# Side-chain swaps in a nanobody against a PspA-associated domain-containing protein

Target, possibly one domain of the full protein: MIVRIMGEGQVRLADGHLTELNKLDDELLSEMENGDGPGFRRTLQALLTRVRDLGEPLPDDSLEPSELILPSPDATLDEVRDLLSDDGLIPG

Starting nanobody (VHH): EVQLVESGGGLVQAGGSLRLSCAASGSFFSIAVVGWYRQAPGKQRVVVASISSDGTTEYSNSVKGRFTISRDNAKNTVYLQMNSLKPEDTAVYYCWLRVLIFLRYWGQGTQVTVSS

Backbone model:
């Protein structure tokens, strides 16, 4: 799949890696629910690092649409929570 | 790409039961959290129930003891058994599937109407 990291660019990520990313994502969700800002930032950075490590970079002029859009490393817990609330589909 | 197709909605009298189904296409169902939310006219959406990939369930307080969520990974399908229905349960019910908090899918919704 094609993944965009905001402010950074696109990578091609094999779908088989989603299981590993899903575990870090569970940590992010828990940290957002508990209001753990420092934990959220550490886990977000870890998630983005794994995406960079597992992905193959695409050229900046690529026209391929992203299937997954991840926030920048500087995104805060509140900014991400607000973004996901605008989508209106975050359960629990 | 994942597509979600809901079925099983309709009109039912208070105290009655309905069973909602949601069939998912694609290869992510077995690792995903799947669930239901509902939205009544003019109201905010409300999470109803979810079931994780390991079978752990969560319910909103308004439906605990009345609704049961289950999943069948072989059929890529999630179910919501709704018992003891009340007029307050009237809403459009949406199936959703979450692989990551940034990678989520939802269906078109199915209308549930509970008459008194």
């Amino acid at each position: 799949m094609i993944v965009r990291i905001m402010g950074e660019g696109q990578v091609r990520l094999a779908d088989g890696h989603l299981t590993e990313l899903n575990k870090l994502d569970d940590e992010l969700l828990s940290e957002m629910e508990n209001g753990d800002g420092p934990g959220f930032r550490r886990t977000l950075q870890a998630l983005l690092t794994r995406v960079r490590d597992l992905g193959e970079p695409l050229p900046d002029d690529s026209l391929e649409p992203s299937e997954l859009i991840l926030p920048s490393p500087d995104a805060t817990l509140d900014e991400v929570r607000d973004l996901l609330s605008d989508d209106g589909l975050i359960p629990g | 790409e994942v597509q979600l197709v809901e079925s099983g909605g309709g009109l039912v009298q208070a105290g009655g039961s309905l069973r909602l189904s949601c069939a998912a296409s694609g290869s992510f169902f077995s690792i995903a959290v799947v669930g239901w939310y509902r939205q009544a006219p003019g109201k905010q959406r409300v999470v109803v129930a979810s079931i994780s990939s390991d079978g752990t369930t969560e319910y909103s307080n308004s439906v605990k003891g009345r609704f049961t969520i289950s999943r069948d990974n072989a059929k890529n399908t999630v179910y919501l058994q709704m018992n003891s229905l009340k007029p307050e349960d009237t809403a459009v019910y949406y199936c959703w599937l979450r692989v990551l908090i940034f990678l989520r899918y939802w269906g078109q919704g199915t209308q549930v109407t509970v008459s008194s």

The target site combines a helical stretch bearing Asn22, Asp25 and Asp26, hydrophobic residues such as Leu28, Leu70, Val80 and Leu84, and a C-terminal loop ending at Gly92. The nanobody initially engages it mainly through CDR3. Numbering is sequential along each chain and follows no antibody scheme. All structures and binding effects here are predictions, unmeasured and possibly mistaken.

Each round modifies the baseline, the best design so far.

## Round 1: Arg98→Thr

Arg98, in the binder's CDR3, only grazes target Leu29 and Pro91. Swapping it for threonine is predicted to be deleterious, so the baseline stands. The variant has no reliably modelled pose, and arginine's faint contacts do not explain the loss.

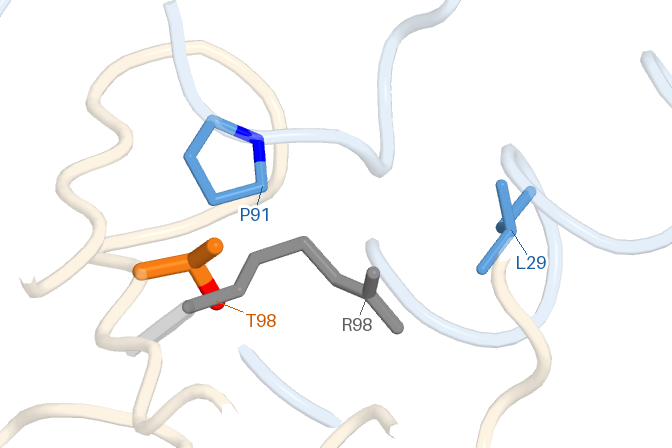
Arg98→Thr, with the old side chain gray, the new one orange, and target Leu29 and Pro91 blue. These views use one predicted model apiece and draw its polar contacts as dashes; only those that persist from model to model count as bonds in the text.

## Round 2: Arg98→Val

Valine now replaces the same arginine beside target Leu29 and Pro91. This design ranks far lower and is dropped. Again no dependable pose emerges, suggesting that short, β-branched side chains suit the position poorly, whether polar or not.

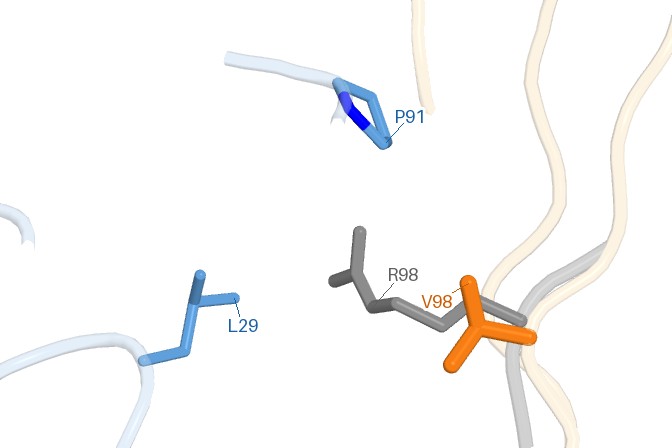
Arg98→Val laid onto the baseline pose, with target Leu29 and Pro91.

## Round 3: Ile101→Tyr

CDR3's Ile101 lies against target Asp25, Leu28, Leu29, Met32 and Leu84, and its backbone hydrogen-bonds to Asp25. With tyrosine here, the nanobody is predicted to bind much more weakly, so isoleucine stays. The variant cannot be placed with confidence; a bulky, hydroxyl-tipped ring probably fits badly among these leucines.

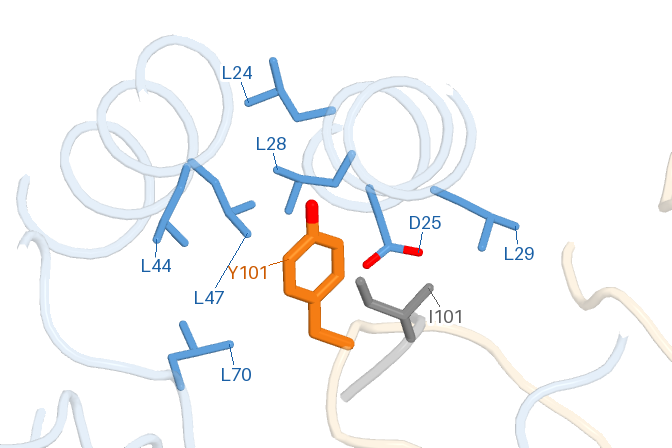
Ile101→Tyr laid onto the baseline pose, with target Asp25, Leu28, Leu29 and their neighbours.

## Round 4: Val33→Lys

Val33, in CDR1, has no lasting contact with the target. Lysine is predicted to be beneficial and enters the baseline.

It forms a salt bridge with target Asp26. Binder Arg98 also gains salt bridges to target Asp25 and Asp26, and binder Ile31 meets target Asp15. The added positive charge likely complements the acidic helix face and may help seat the arginine.

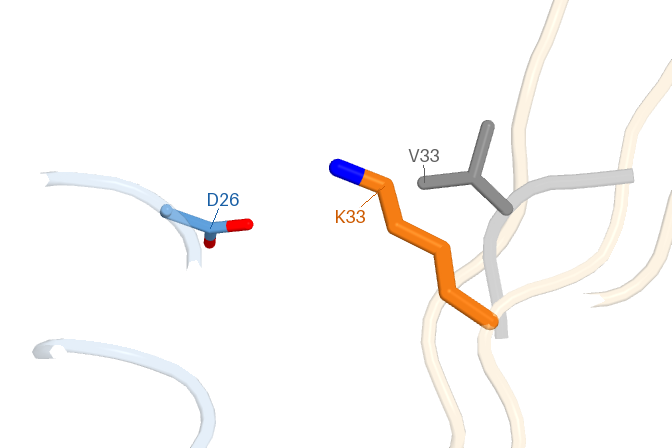
Val33→Lys with target Asp26.

## Round 5: Asp54→Glu

CDR2's Asp54 makes no persistent target contact. Lengthening it to glutamate is predicted to be neutral, and aspartate is retained. Glutamate finds no partner either, so the target probably sees little difference.

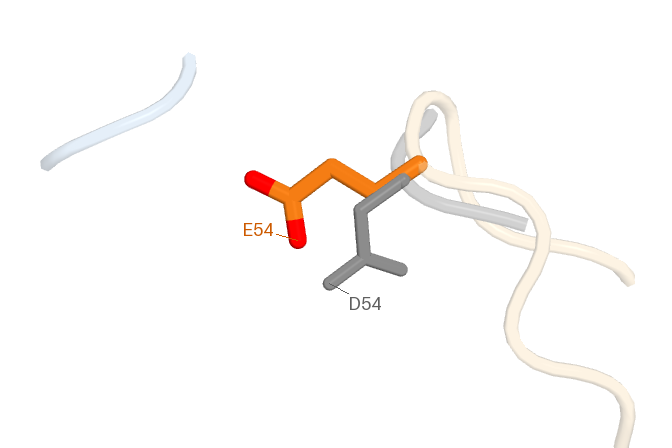
Asp54→Glu, with no target residue near enough to draw.

## Round 6: Arg98→Ile and Arg104→Leu

Binder Arg98 now pairs with target Asp25 and Asp26 and hydrogen-bonds to the Gly92 backbone. Arg104, also in CDR3, rests on target Leu84 and hydrogen-bonds to its backbone. The double swap ranks far lower, and both arginines remain.

No trustworthy pose is found. Losing the salt bridges is a plausible cause, though this round cannot separate the swaps.

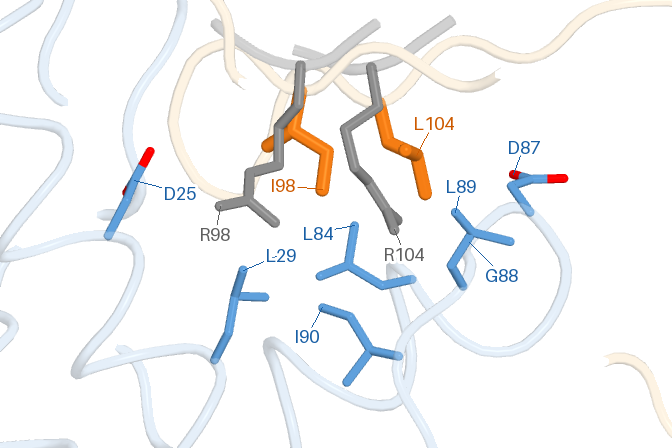
Arg98→Ile and Arg104→Leu with target residues including Asp25, Leu84 and Asp87.

## Round 7: Ile31→Thr

In CDR1, Ile31 touches target Asp15, Leu18 and Thr19. The threonine variant is predicted to bind more tightly and becomes the baseline.

Thr31 keeps the Thr19 contact, and its backbone hydrogen-bonds to target Asn22. Binder Phe28 trades target Glu67 for Asp15, while binder Arg104 loses its hydrogen bond to Leu84. A smaller, more polar residue may let CDR1 settle against this polar part of the helix.

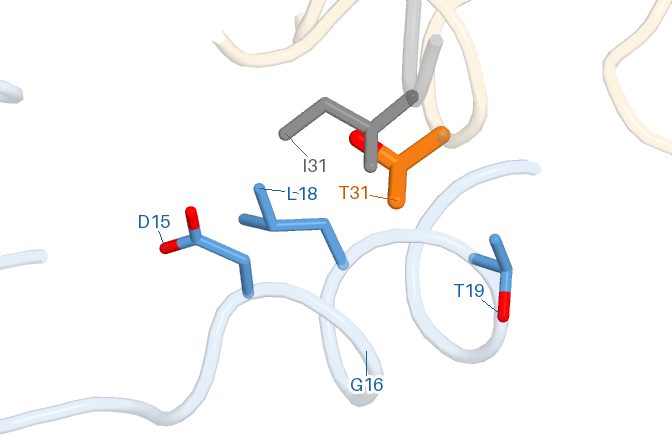
Ile31→Thr with target Asp15, Gly16, Leu18 and Thr19.

## Round 8: Phe28→Tyr

CDR1's Phe28 sits against target Met1 and Asp15. Tyrosine ranks about the same and is not adopted. It keeps those contacts, reaches target Leu18 and hydrogen-bonds to Glu67, gains perhaps offset by the cost of stripping water from the hydroxyl.

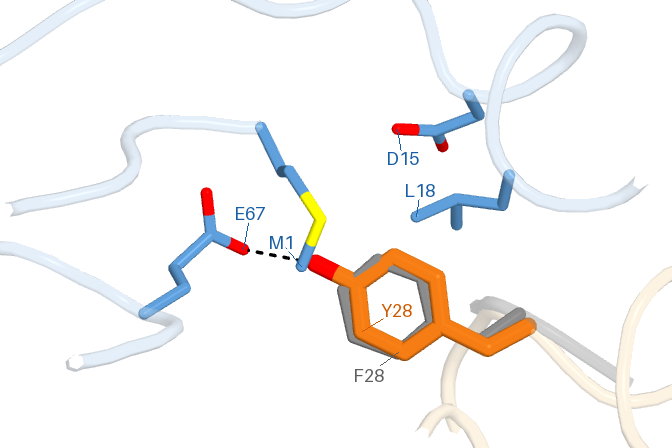
Phe28→Tyr with target Met1, Asp15, Leu18 and Glu67.

## Round 9: Ala32→Ser

Ala32, also in CDR1, lacks a stable target contact. Serine ranks higher and is carried forward. It has no regular partner either, so the contacts leave the gain unexplained.

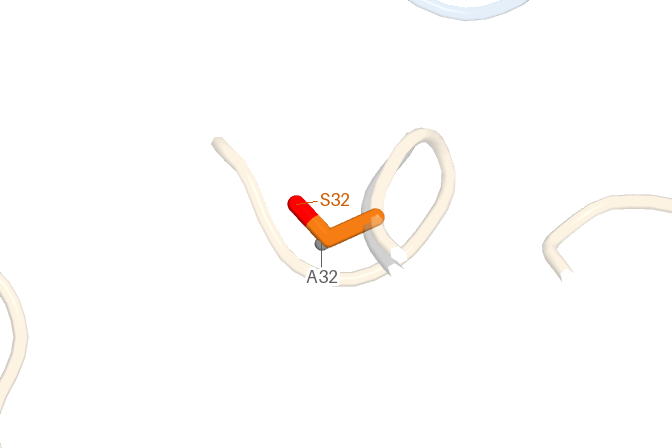
Ala32→Ser, with no target residue within drawing range.

## Round 10: Phe28→Ile

Isoleucine replaces the binder ring that rests on target Met1 and Asp15. Predicted binding is weaker, and the baseline holds. Ile28 only brushes those residues, and framework Tyr37 loses target Leu89. The shorter, branched side chain may lack the necessary reach.

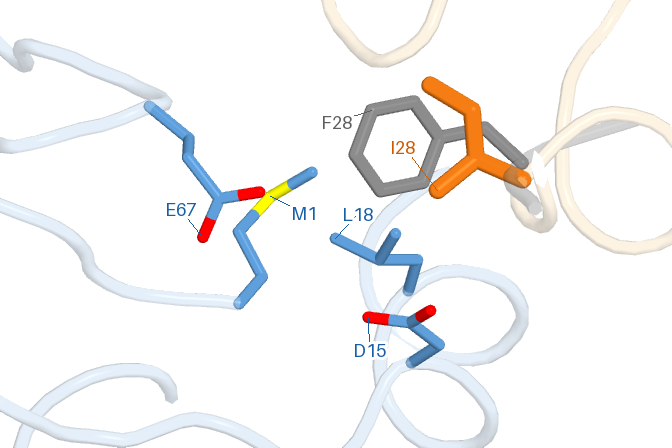
Phe28→Ile with target Met1, Asp15, Leu18 and Glu67.

## Round 11: Phe28→Tyr

With Ser32 now in the binder, tyrosine again replaces Phe28, which still touches target Met1 and Asp15. The swap is predicted to be neutral and is left out. The contact with target Leu18 and the hydrogen bond to Glu67 reappear, apparently without net benefit.

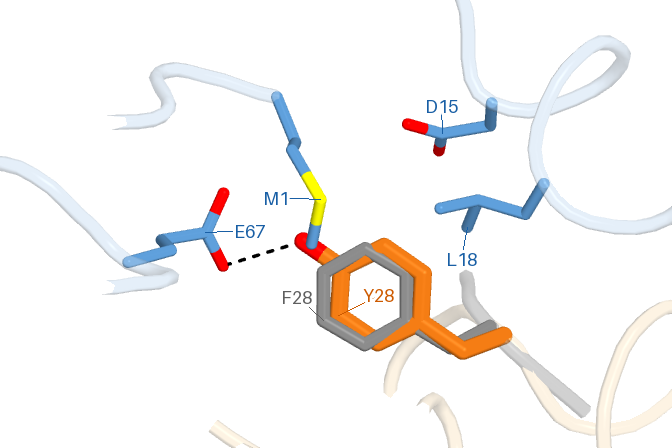
Phe28→Tyr beside target Met1, Asp15, Leu18 and Glu67.

## Round 12: Phe102→Met

CDR3's Phe102 nestles among target Leu28, Leu70, Pro71 and Val80. Methionine is predicted to be strongly deleterious and is discarded.

Met102 keeps Pro71 but otherwise shifts to target Leu83 and Leu84. Binder Leu100 and Ile101 gain contacts, yet framework Tyr37 and Arg45 lose target Leu89, and binder Ser53 switches its hydrogen bond from target Asn22 to Thr19. The rigid ring probably fills this hollow and positions the nanobody as a flexible chain cannot.

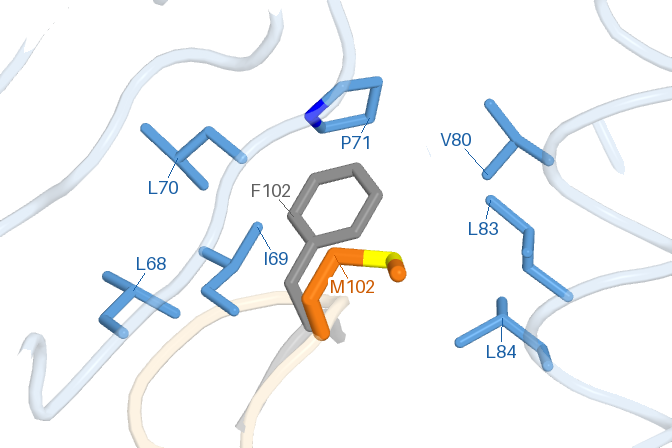
Phe102→Met with target residues including Leu70, Pro71, Val80, Leu83 and Leu84.

## Round 13: Glu58→Tyr

Glu58, in CDR2, makes only glancing contact with target Gly92. The tyrosine design ranks lower, leaving the baseline unchanged.

Tyr58 has no steady partner. Binder Phe28 gains target Leu18, but binder Tyr37, Arg98 and Ile101 lose contacts with target Leu89, Pro91 and Ile90, respectively. The swap may indirectly disturb the hold on the C-terminal loop.

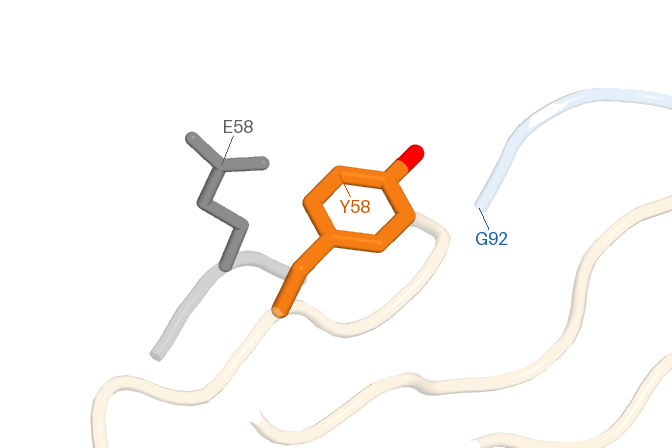
Glu58→Tyr with target Gly92.

## Round 14: Leu100→Gly

CDR3's Leu100 leans on target Leu21 and Asp25. The glycine variant is predicted to bind far more weakly, so leucine stays. Its pose is uncertain; removing the side chain likely sacrifices hydrophobic packing and loosens the loop.

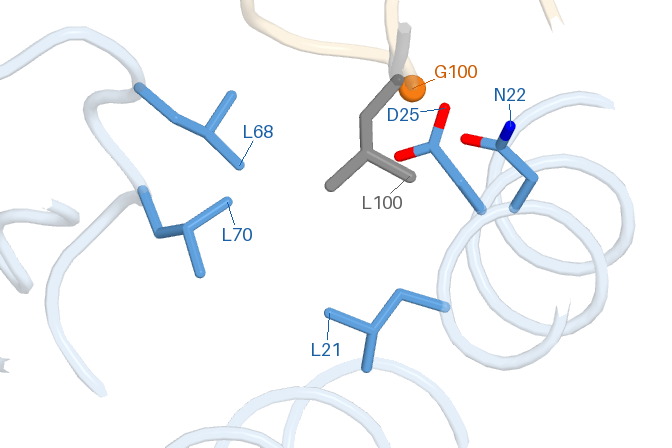
Leu100→Gly with target Leu21, Asn22, Asp25, Leu68 and Leu70.

## Round 15: Arg98→Tyr

Binder Arg98 bridges to target Asp25 and Asp26 and hydrogen-bonds to the Pro91 backbone. Tyrosine ranks much lower and is set aside.

Tyr98 lies against target Leu89 instead. Among other shifts, binder Trp96 moves from target Pro91 to Leu89, and binder Ser53 loses its bond to Asn22. Size alone seems unable to replace arginine's charge and hydrogen bonding.

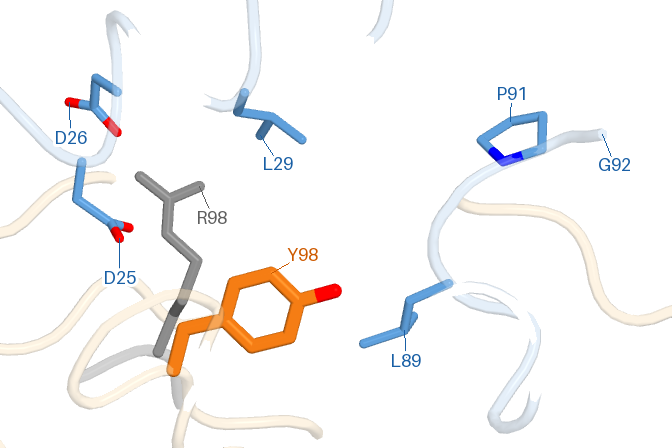
Arg98→Tyr with target residues including Asp25, Asp26, Leu89 and Pro91.

## Round 16: Phe28→Lys and Arg104→Ile

Binder Phe28 touches target Met1 and Asp15, while binder Arg104 contacts target Leu84, Ile90 and Pro91 and pairs with Asp87. Together the swaps are predicted to be beneficial, and both join the baseline.

Lys28 keeps Met1 and forms a salt bridge with target Glu67. Ile104 retains only Ile90 and Pro91, nonpolar partners that suit it. The new charge pair, the hydrophobic match or both could account for the gain, since neither swap is tested alone.

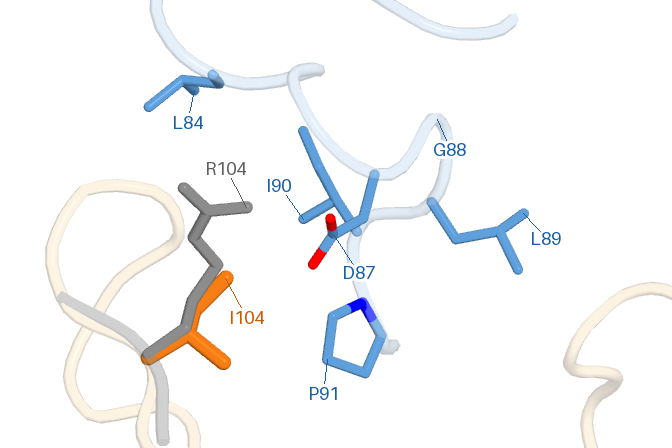
Arg104→Ile with target residues including Leu84, Asp87, Ile90 and Pro91.

## The resulting design

The best design carries Phe28→Lys, Ile31→Thr, Ala32→Ser, Val33→Lys and Arg104→Ile. It ranks far higher than the start, and its interface is predicted with confidence.

Final nanobody: EVQLVESGGGLVQAGGSLRLSCAASGSKFSTSKVGWYRQAPGKQRVVVASISSDGTTEYSNSVKGRFTISRDNAKNTVYLQMNSLKPEDTAVYYCWLRVLIFLIYWGQGTQVTVSS

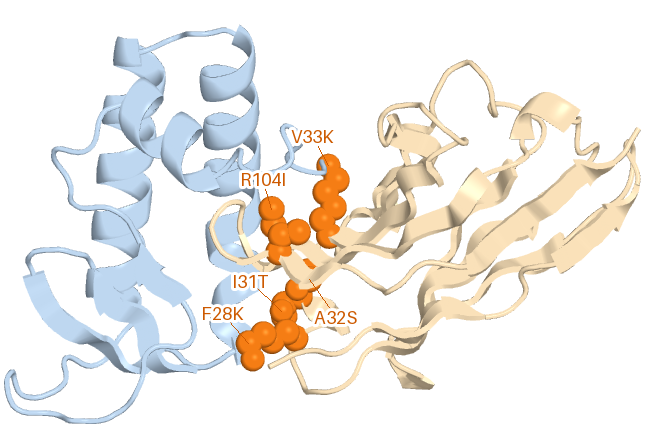
The final complex, with the target pale blue, the binder pale orange and the changed side chains as orange spheres.

## What this target wants from a binder

The predictions favor a hydrophobic CDR3 tip: Leu100 against target Leu21, aliphatic Ile101 among target Leu28, Leu29 and Leu84, and aromatic Phe102 against target Leu70, Pro71 and Val80. Beside it they favor long, positive side chains, with Arg98 facing target Asp25 and Asp26 and Lys33 sharing Asp26.

In CDR1, small polar residues are preferred at 31 and 32, although the preference at 32 is unexplained. Position 28 accepts phenylalanine or tyrosine about equally, and lysine facing target Glu67 is favored in combination with Ile104. Binder Tyr37, Arg45, Trp96, Ile104 and Trp106 cover the target's Leu89–Pro91 stretch, and several lower-ranking variants lose contact there.

The predictions argue against uncharged replacements at binder position 98, glycine at 100, tyrosine at 101 and methionine at 102, and less strongly against isoleucine at 28 and tyrosine at 58.